# Substitutions in a minibinder against a DUF4157 protein

The target is a DUF4157 domain-containing protein from a Myxococcales bacterium.

Target sequence: MRHYTTHDVDELESRLRAELPGFRIAYKDESRFQRAIAAFVRPFNRRYLSDYTTVLGRTVWMPSRDWRTRQSPYALIALLRHEAVHLRDMRRFPLIFPITYALLLPAGLTMRAVWEARAYRESMKVEVEATGAVATATLDALVRRFAGPEYLFMWAAPRAVRRHFERVAAEVLAEVEQEGRD

Starting binder sequence: MSVEEALDKFIEKLKERLDEAYKNLPEKLRDDFPEFVRLLIAAFGHDEDDDESEEEGERIVERLAEIFRAHPKEIVSILTKIYLDTMREVA

This is the structural model for those sequences.
């Protein structure tokens, strides 16, 4: 297993700043804007400020500086690569991404799942780069997330969701293998 | 069909359904629904650089919430129809 350090996190942040002009990390507990969002979404998500990282504008919003210090370098790399997918999607689709990601209805939950699946593909890629495989526990967690109550059980059978992510994992393994040869 | 191709198709169709929705808005939403969508996009694109931009972010969210509270059922209904029509056409 590759051991990530705080230097690896700093290097990733530097690469993201180079790729994504204006990229920054900020903290929800330091922002009136984030508190206003939390108040608006409270009927639907009472843990918005404490439990979730959110991409808005060119910013990755983490809950707090203390929350960040509790994350391992590996966890931060996986998180930032995940959130960078959202940053890229927002830049590519500045009108449609907000409408489809933030929608609280079945449509938004379904399309939010599509945006999140793209980001979780990157998370799998980080895992393969670090360990050489996608763990069974990773697949189990993705099935619970996408086939469970977070998406109001809207995705079909858990077995179909699992087959999908097994296919994605196989694609990621092949992709990382090819990149190692290049 | 790849996930990327499916996403592009869904997005293209969603844009079409949104444009049609704007043309057929109920009178009471003629101004407020486009404003709601505009503010949603603005909130997602908002960057805080200073105290003025932080205050602007707050105003965006407060106005968004105000419009939603004035028309919660109608906004939900329009967005639901856009979704269902989009899904039917790409499924």
């Amino acid at each position: 297993m590759r051991h990530y350090t705080t230097h690896d996190v700093d290097e990733l942040e530097s690469r993201l700043r180079a790729e994504l002009p204006g990229f920054r990390i900020a903290y929800k507990d330091e922002s009136r804007f984030q508190r206003a969002i939390a108040a608006f979404v409270r009927p639907f998500n009472r843990r918005y400020l404490s439990d979730y990282t959110t991409v808005l504008g060119r910013t990755v919003w983490m809950p707090s500086r203390d929350w960040r210090t509790r994350q391992s370098p590996y966890a931060l790399i996986a998180l930032l690569r995940h959130e960078a997918v959202h940053l890229r999607d927002m830049r590519r689709f500045p009108l449609i991404f907000p409408i489809t990601y933030a929608l609280l209805l079945p449509a938004g939950l379904t399309m939010r799942a599509v945006w999140e699946a793209r980001a979780y593909r990157e998370s799998m890629k980080v895992e393969v780069e670090a360990t050489g495989a996608v763990a069974t526990a990773t697949l189990d967690a993705l099935v619970r997330r996408f086939a469970g109550p977070e998406y109001l059980f809207m995705w079909a059978a858990p077995r179909a969701v699992r087959r999908h992510f097994e296919r994605v994992a196989a694609e990621v393994l092949a992709e990382v293998e090819q990149e190692g040869r290049d | 069909m790849s996930v990327e191709e499916a996403l592009d198709k869904f997005i293209e169709k969603l844009k079409e359904r949104l444009d049609e929705a704007y043309k057929n808005l109920p009178e009471k939403l003629r101004d407020d629904f486009p404003e709601f969508v505009r503010l949603l996009i603005a909130a997602f694109g908002h960057d805080e650089d200073d105290d003025e931009s932080e205050e602007e972010g707050e105003r965006i969210v407060e106005r968004l919430a105000e419009i939603f509270r004035a028309h919660p059922k109608e906004i939900v209904s329009i967005l639901t129809k856009i979704y269902l029509d989009t899904m039917r056409e790409v499924a």

All structures and binding outcomes here are computational predictions, not laboratory measurements.

## Ile41→Leu/Ala43→Leu/Gly57→Arg

For binding to the target, is Ile41→Leu/Ala43→Leu/Gly57→Arg an upgrade or a downgrade on the starting design?

Result: A predicted downgrade, so the starting design stays.

On binder helix 2, Leu41 meets target Leu95 and Pro98 just as isoleucine does. The new Leu43 and Arg57 both reach target Phe33, which the smaller originals only graze. However, the arginine brings its positive charge close to target Arg24, and binder Phe44 loses target Phe97 and Tyr101. Repulsion and disturbed packing may both contribute.

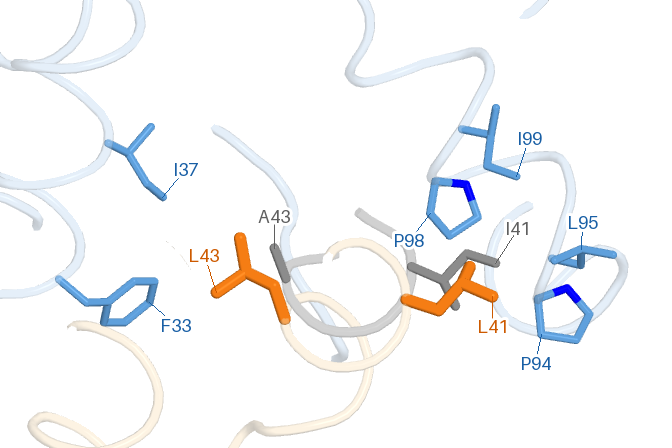
Ile41→Leu/Ala43→Leu, with old side chains in gray, new ones in orange, and target residues including Phe33, Leu95 and Pro98 in blue. Here and below, any dashes link polar atoms that lie close in one sampled model; only those that persist from model to model count as bonds in the text.

## Ile11→Met/Gly57→Val

What is the verdict on Ile11→Met/Gly57→Val?

Result: Predicted to be severely detrimental, and neither substitution is kept.

In the starting binder, Ile11 on helix 1 rests against target Phe93, Ile96 and Trp115, while Gly57 on helix 3 skims target Phe33. The variant cannot be placed reliably on the target, so there are no new contacts to explain the loss.

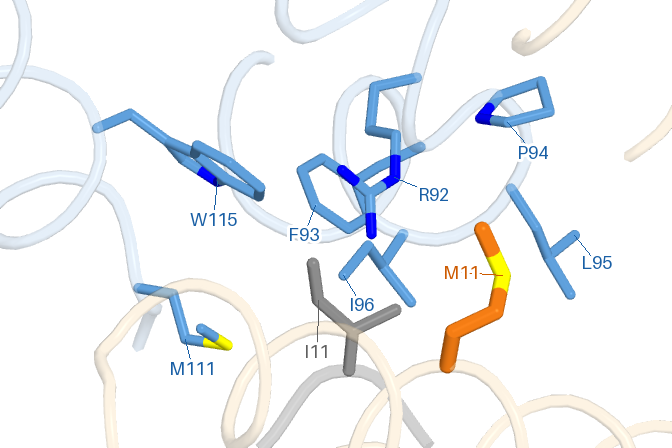
Ile11→Met, shown with target Phe93, Ile96 and Trp115.

## Asp47→Thr

What's the likely effect of Asp47→Thr?

Result: A loss in predicted binding, so Asp47 stays.

From a binder loop, Asp47 lies against target Arg58, pairs with its charge and hydrogen-bonds to its backbone. Threonine is uncharged and makes no lasting contact with the target, which probably accounts for the loss.

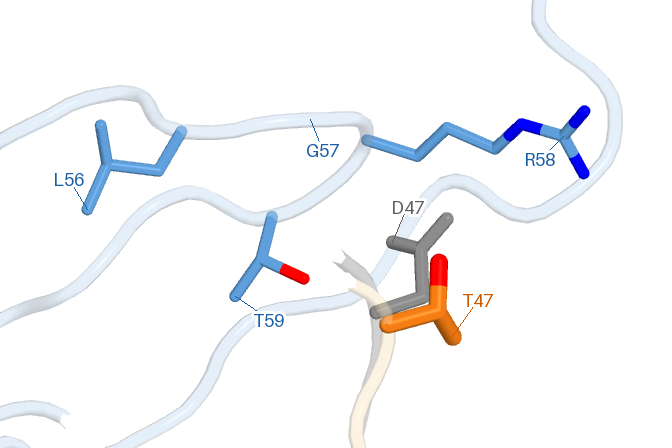
Asp47→Thr beside target Gly57 and Arg58.

## Asp8→Leu

With Asp8→Leu, would you call the design a stronger or weaker binder?

Result: Stronger, by prediction, and it becomes the best design so far.

On binder helix 1, Asp8 forms a salt bridge with target Arg92. Leucine gives that up and settles against target Phe93. Covering an aromatic ring with a nonpolar side chain may be worth more here than a charge pair that must compete with water.

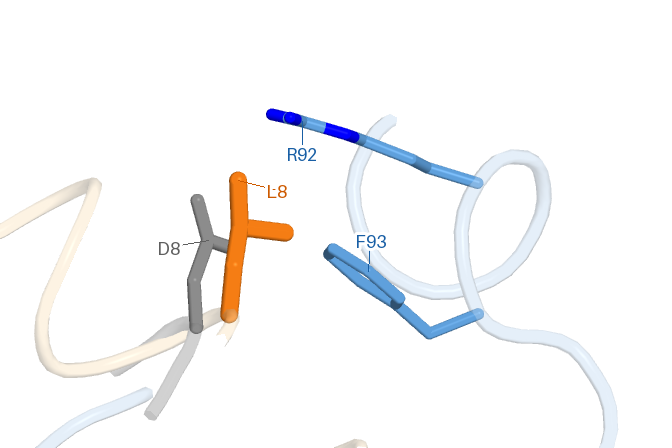
Asp8→Leu with target Arg92 and Phe93.

## His46→Phe/Glu58→Asp/Arg69→Pro

Does adding His46→Phe/Glu58→Asp/Arg69→Pro improve binding to the target?

Result: No, a large regression is predicted, and all three are dropped.

In the binder loop, Phe46 keeps histidine's contact with target Phe33. On helix 3, the shorter Asp58 retains the salt bridge to target Arg32 but no longer lies along it. Binder position 69 has no stable target contact before or after, though proline could distort helix 3. This design cannot separate the three effects.

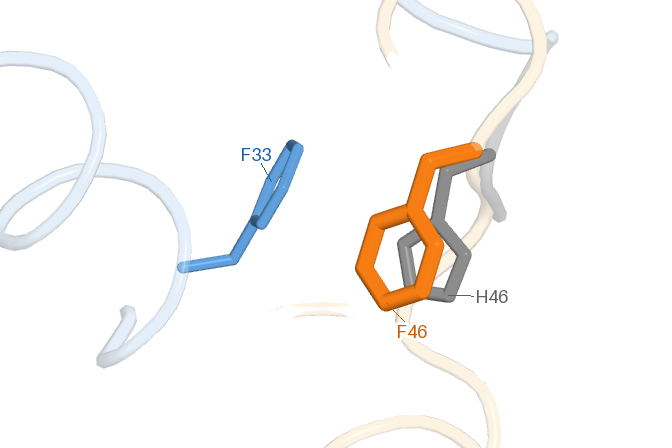
His46→Phe next to target Phe33.

## His46→Tyr

Is His46→Tyr an upgrade or a downgrade on the best design so far?

Result: A computed downgrade, so His46 remains.

Either ring touches target Phe33, but with tyrosine the neighboring binder Asp47 loses contact with target Gly57. The larger ring gains no new partner and may nudge the loop out of position.

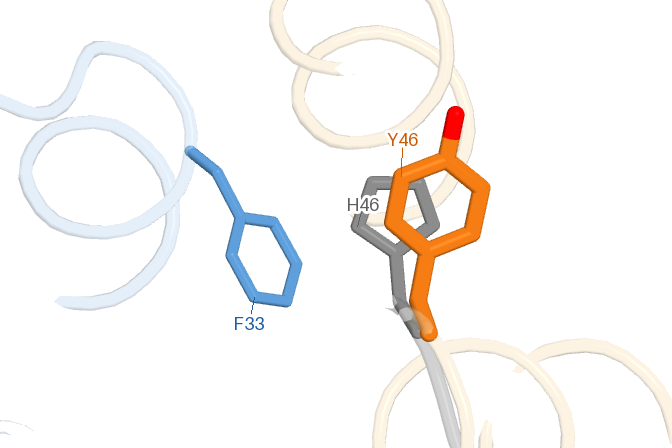
His46→Tyr beside target Phe33.

## Ile11→Asn

What is the verdict on Ile11→Asn?

Result: Predicted to be beneficial, and Asn11 is carried forward with Leu8.

Binder Ile11 touches target Phe93 and Ile96, whereas the polar asparagine keeps only Ile96. Elsewhere, binder Tyr83 gains packing against target Thr100 and a hydrogen bond to the backbone of target Leu109, while binder Lys15, Val37 and Ile41 lose contacts. The local change does not explain the gain, which may come from the binder settling differently.

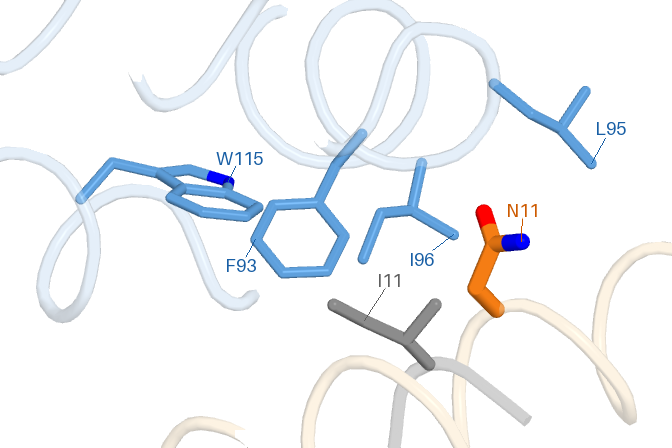
Ile11→Asn among target Phe93, Leu95, Ile96 and Trp115.

## Ala65→Val

What's the likely effect of Ala65→Val?

Result: Binding is expected to fall, so alanine stays.

Both side chains meet target Phe40 from binder helix 3. With valine, binder Leu7 and Phe10 on helix 1 lose target Met111. Valine is bulkier and less suited to helices than alanine, so it may alter how the bundle sits.

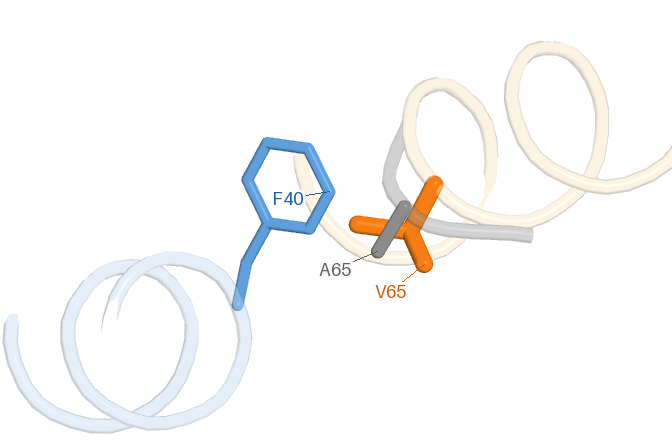
Ala65→Val with target Phe40.

## Leu18→Gly/Tyr83→Arg

Would Leu18→Gly/Tyr83→Arg make a stronger or weaker binder?

Result: Much weaker in the prediction, and the pair is set aside.

On binder helix 4, Tyr83 nestles among target Thr100, Leu103, Leu105, Leu109 and Met111, hydrogen-bonding to the backbone of the last two. Arginine only brushes this region. Binder Leu18 has little target contact to lose, but glycine may destabilize helix 1, so either substitution could be responsible.

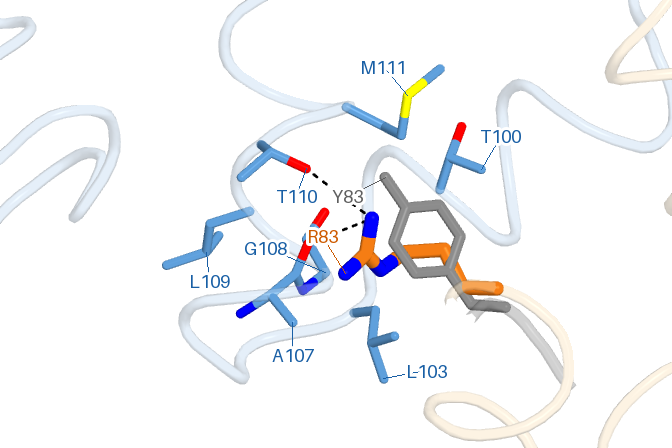
Tyr83→Arg with target Thr100, Leu103, Leu109 and Met111.

## Glu48→Trp

Does Glu48→Trp represent an improvement in binding?

Result: No, a predicted regression, and Glu48 is retained.

Tryptophan preserves this loop position's backbone hydrogen bond to target Arg24 and its contact with target Trp61, but loses the hydrogen bond to target Ser31. It also reaches target Phe33 as binder His46 loses that contact, suggesting that the big ring displaces a neighbor.

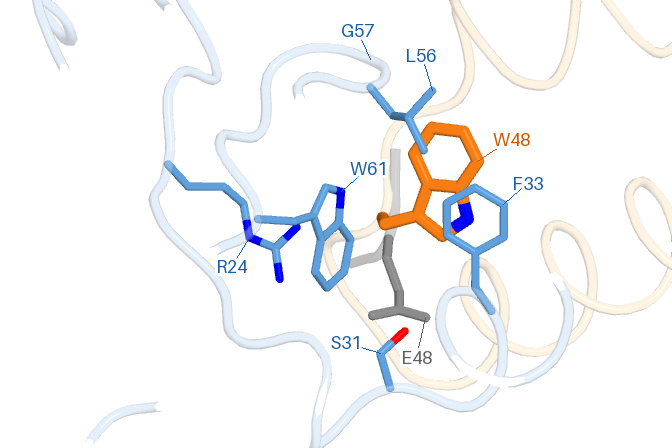
Glu48→Trp among target Arg24, Ser31, Phe33 and Trp61.

## Glu54→Tyr/Glu58→Ile

For binding, is Glu54→Tyr/Glu58→Ile an upgrade or a downgrade?

Result: A modelled downgrade, leaving the best design so far unchanged.

Both glutamates on binder helix 3 form salt bridges with target Arg32. Their replacements still touch it, and Ile58 adds target Phe33, but neither offers a charge. Binder Glu48 also loses its backbone hydrogen bond to target Arg24. Together, these polar losses may outweigh the added packing.

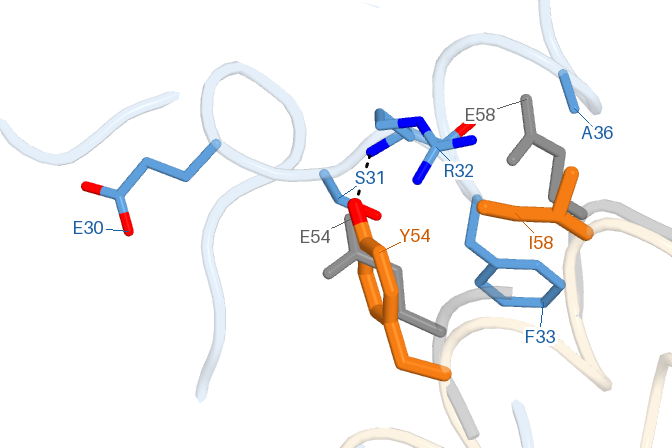
Glu54→Tyr/Glu58→Ile near target Arg32 and Phe33.

## Asp47→Tyr/Gly57→Phe

What is the verdict on Asp47→Tyr/Gly57→Phe?

Result: Computed to be highly detrimental, so neither goes forward.

Binder Tyr47 still leans on target Arg58, but without aspartate's salt bridge or hydrogen bond. Binder Phe57 presses against target Leu56 and Gly57, and the binder as a whole shifts. A lost polar anchor and new bulk on helix 3 are both plausible causes.

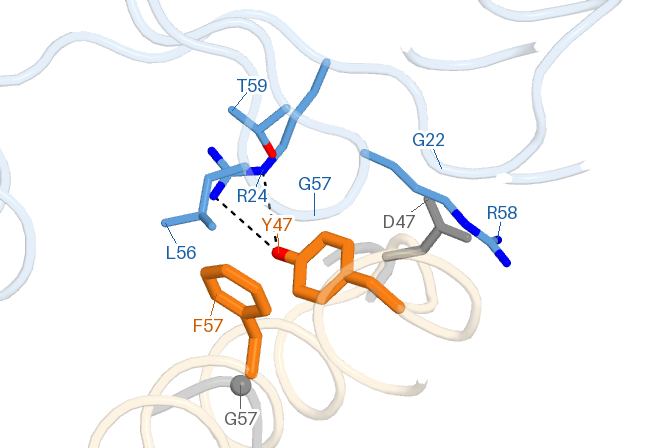
Asp47→Tyr/Gly57→Phe near target Leu56, Gly57 and Arg58, with the old binder overlaid on the new pose.

## His46→Tyr with Asn11 in place

Now that the binder carries Asn11, what's the likely effect of His46→Tyr?

Result: A predicted loss in binding, so histidine stays.

Tyrosine again keeps target Phe33 while binder Asp47 loses target Gly57. This time binder Glu48 also loses its hydrogen bond to target Ser31. Helix 1 gains contacts, but apparently too little to offset a disturbed loop.

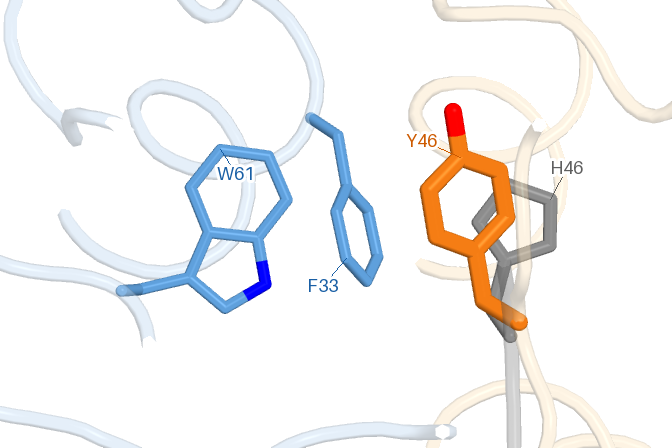
His46→Tyr with target Phe33 and Trp61.

## Leu14→Phe/Tyr83→Glu

With Leu14→Phe/Tyr83→Glu, would you call the binder stronger or weaker?

Result: Predicted to be stronger, and both join the best design so far.

On binder helix 1, Phe14 keeps leucine's contacts with target Ile96 and Ile99 and extends to Thr100. Binder Glu83 covers less surface than tyrosine, yet holds target Thr100, Leu105 and Met111, including the hydrogen bond to the Met111 backbone. The new ring may fill space better while glutamate preserves a grip that arginine lacks, but neither is tested alone.

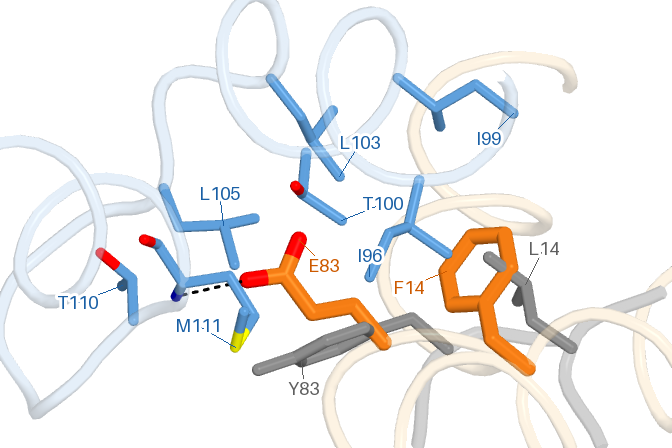
Leu14→Phe/Tyr83→Glu with target Ile96, Ile99, Thr100, Leu105 and Met111.

## Leu8→Phe/Val61→Ile

Does Leu8→Phe/Val61→Ile improve binding?

Result: No; predicted binding is about the same, and the pair is not adopted.

Binder Phe8 meets target Phe93 as leucine does. On helix 3, Ile61 takes over valine's contacts with target Phe33, Ala36 and Ile37. The smaller nonpolar residues seem to serve these patches well enough.

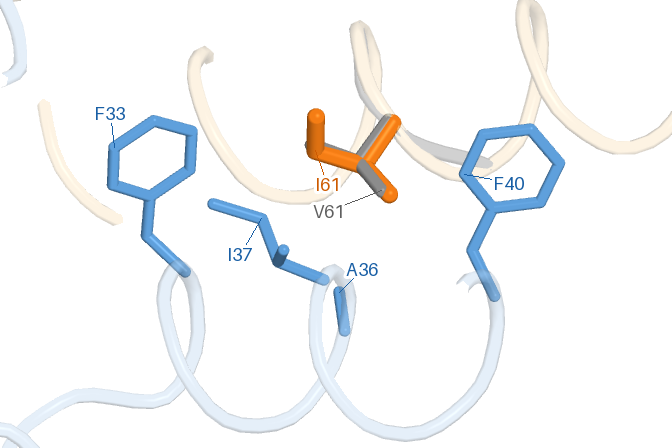
Val61→Ile near target Phe33, Ala36 and Ile37.

## Glu58→Tyr

Is Glu58→Tyr an upgrade or a downgrade?

Result: Neither; the prediction is a sideways move, and tyrosine is not kept.

Binder Tyr58 gives up the salt bridge to target Arg32 but still lies against that residue and also reaches target Ala36. Packing appears able to stand in for this charge, at least while binder Glu54 and Glu55 remain.

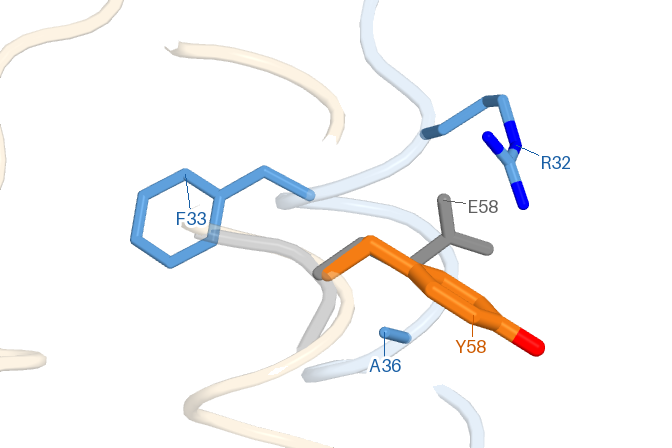
Glu58→Tyr beside target Arg32, Phe33 and Ala36.

## Glu4→Asp/Ala6→Phe/Glu58→Val

What is the verdict on Glu4→Asp/Ala6→Phe/Glu58→Val?

Result: Beneficial, by prediction, and all three are carried forward.

On binder helix 1, Asp4 maintains the salt bridge to target Arg92, and Phe6 reaches target Met111 and Val114 where alanine has no stable contact. Binder Val58 touches target Arg32 without pairing with its charge. The new aromatic packing is a plausible source of the gain, though no design isolates it.

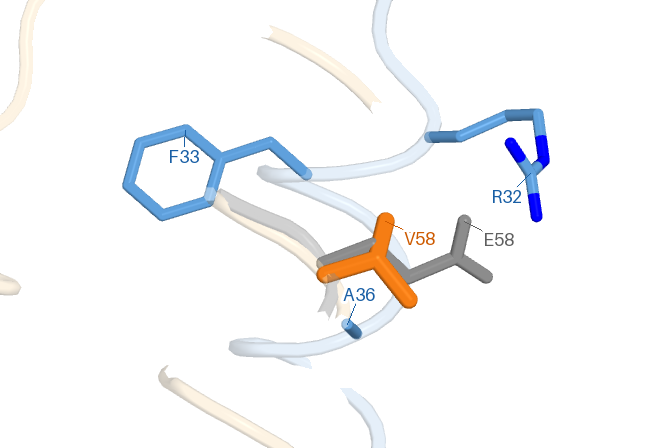
Glu58→Val with target Arg32, Phe33 and Ala36.

## Val3→Ile/Asp4→Glu/Lys15→Pro

What's the likely effect of Val3→Ile/Asp4→Glu/Lys15→Pro?

Result: A loss in computed binding, so none is kept.

Binder Ile3 rests on target Arg118, which valine only grazes, and Glu4 forms salt bridges to that arginine as well as target Arg92. Binder Pro15 keeps lysine's contact with target Leu95, but binder Phe6 loses target Val114. Proline cannot donate a backbone hydrogen bond and may bend helix 1, perhaps outweighing the added contacts.

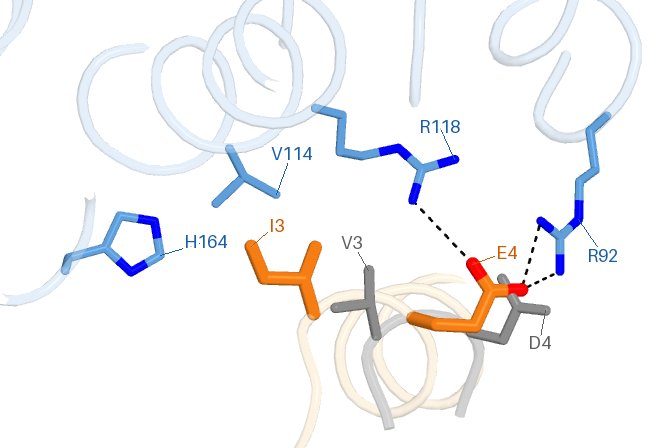
Val3→Ile/Asp4→Glu near target Arg92, Val114 and Arg118.

## The resulting design

The best design overall carries Glu4→Asp/Ala6→Phe/Asp8→Leu/Ile11→Asn/Leu14→Phe/Glu58→Val/Tyr83→Glu and is predicted to bind far better than the starting design.

Final sequence: MSVDEFLLKFNEKFKERLDEAYKNLPEKLRDDFPEFVRLLIAAFGHDEDDDESEEEGVRIVERLAEIFRAHPKEIVSILTKIELDTMREVA

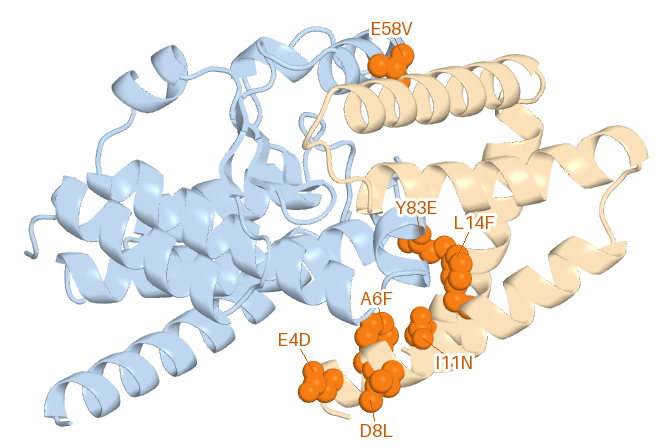
The whole final complex, with the target pale blue, the binder pale orange and side chains that differ from the start as orange spheres.

## What this target wants from a binder

The predictions favor broad nonpolar coverage of the target from Phe93 to Trp115. Binder helix 1 supplies Phe6, Leu7, Leu8, Phe10 and Phe14, with an acid at position 4 facing target Arg92. Leucine beats aspartate at position 8, yet asparagine beats isoleucine at 11, so greasier is not always better. Helix 2 adds Val37, Leu40, Ile41 and the extensively packed Phe44. On helix 4, the favored designs have a residue at 83 that both packs and hydrogen-bonds to the backbone of target Met111.

In the binder loop, the predictions favor His46 against target Phe33, Asp47 paired with target Arg58, and Glu48 bonded to target Ser31. Helix 3 does well with valine or isoleucine at 61 and alanine at 65. Binder Glu54 and Glu55 engage target Arg32, while position 58 can do without its charge.

The predictions argue against larger rings at binder position 46, replacing the acids at 47 and 48, and valine at 65. Designs that enlarge binder Gly57 or put proline or glycine into a helix also fare worse, although those substitutions always come with others and their separate costs are uncertain.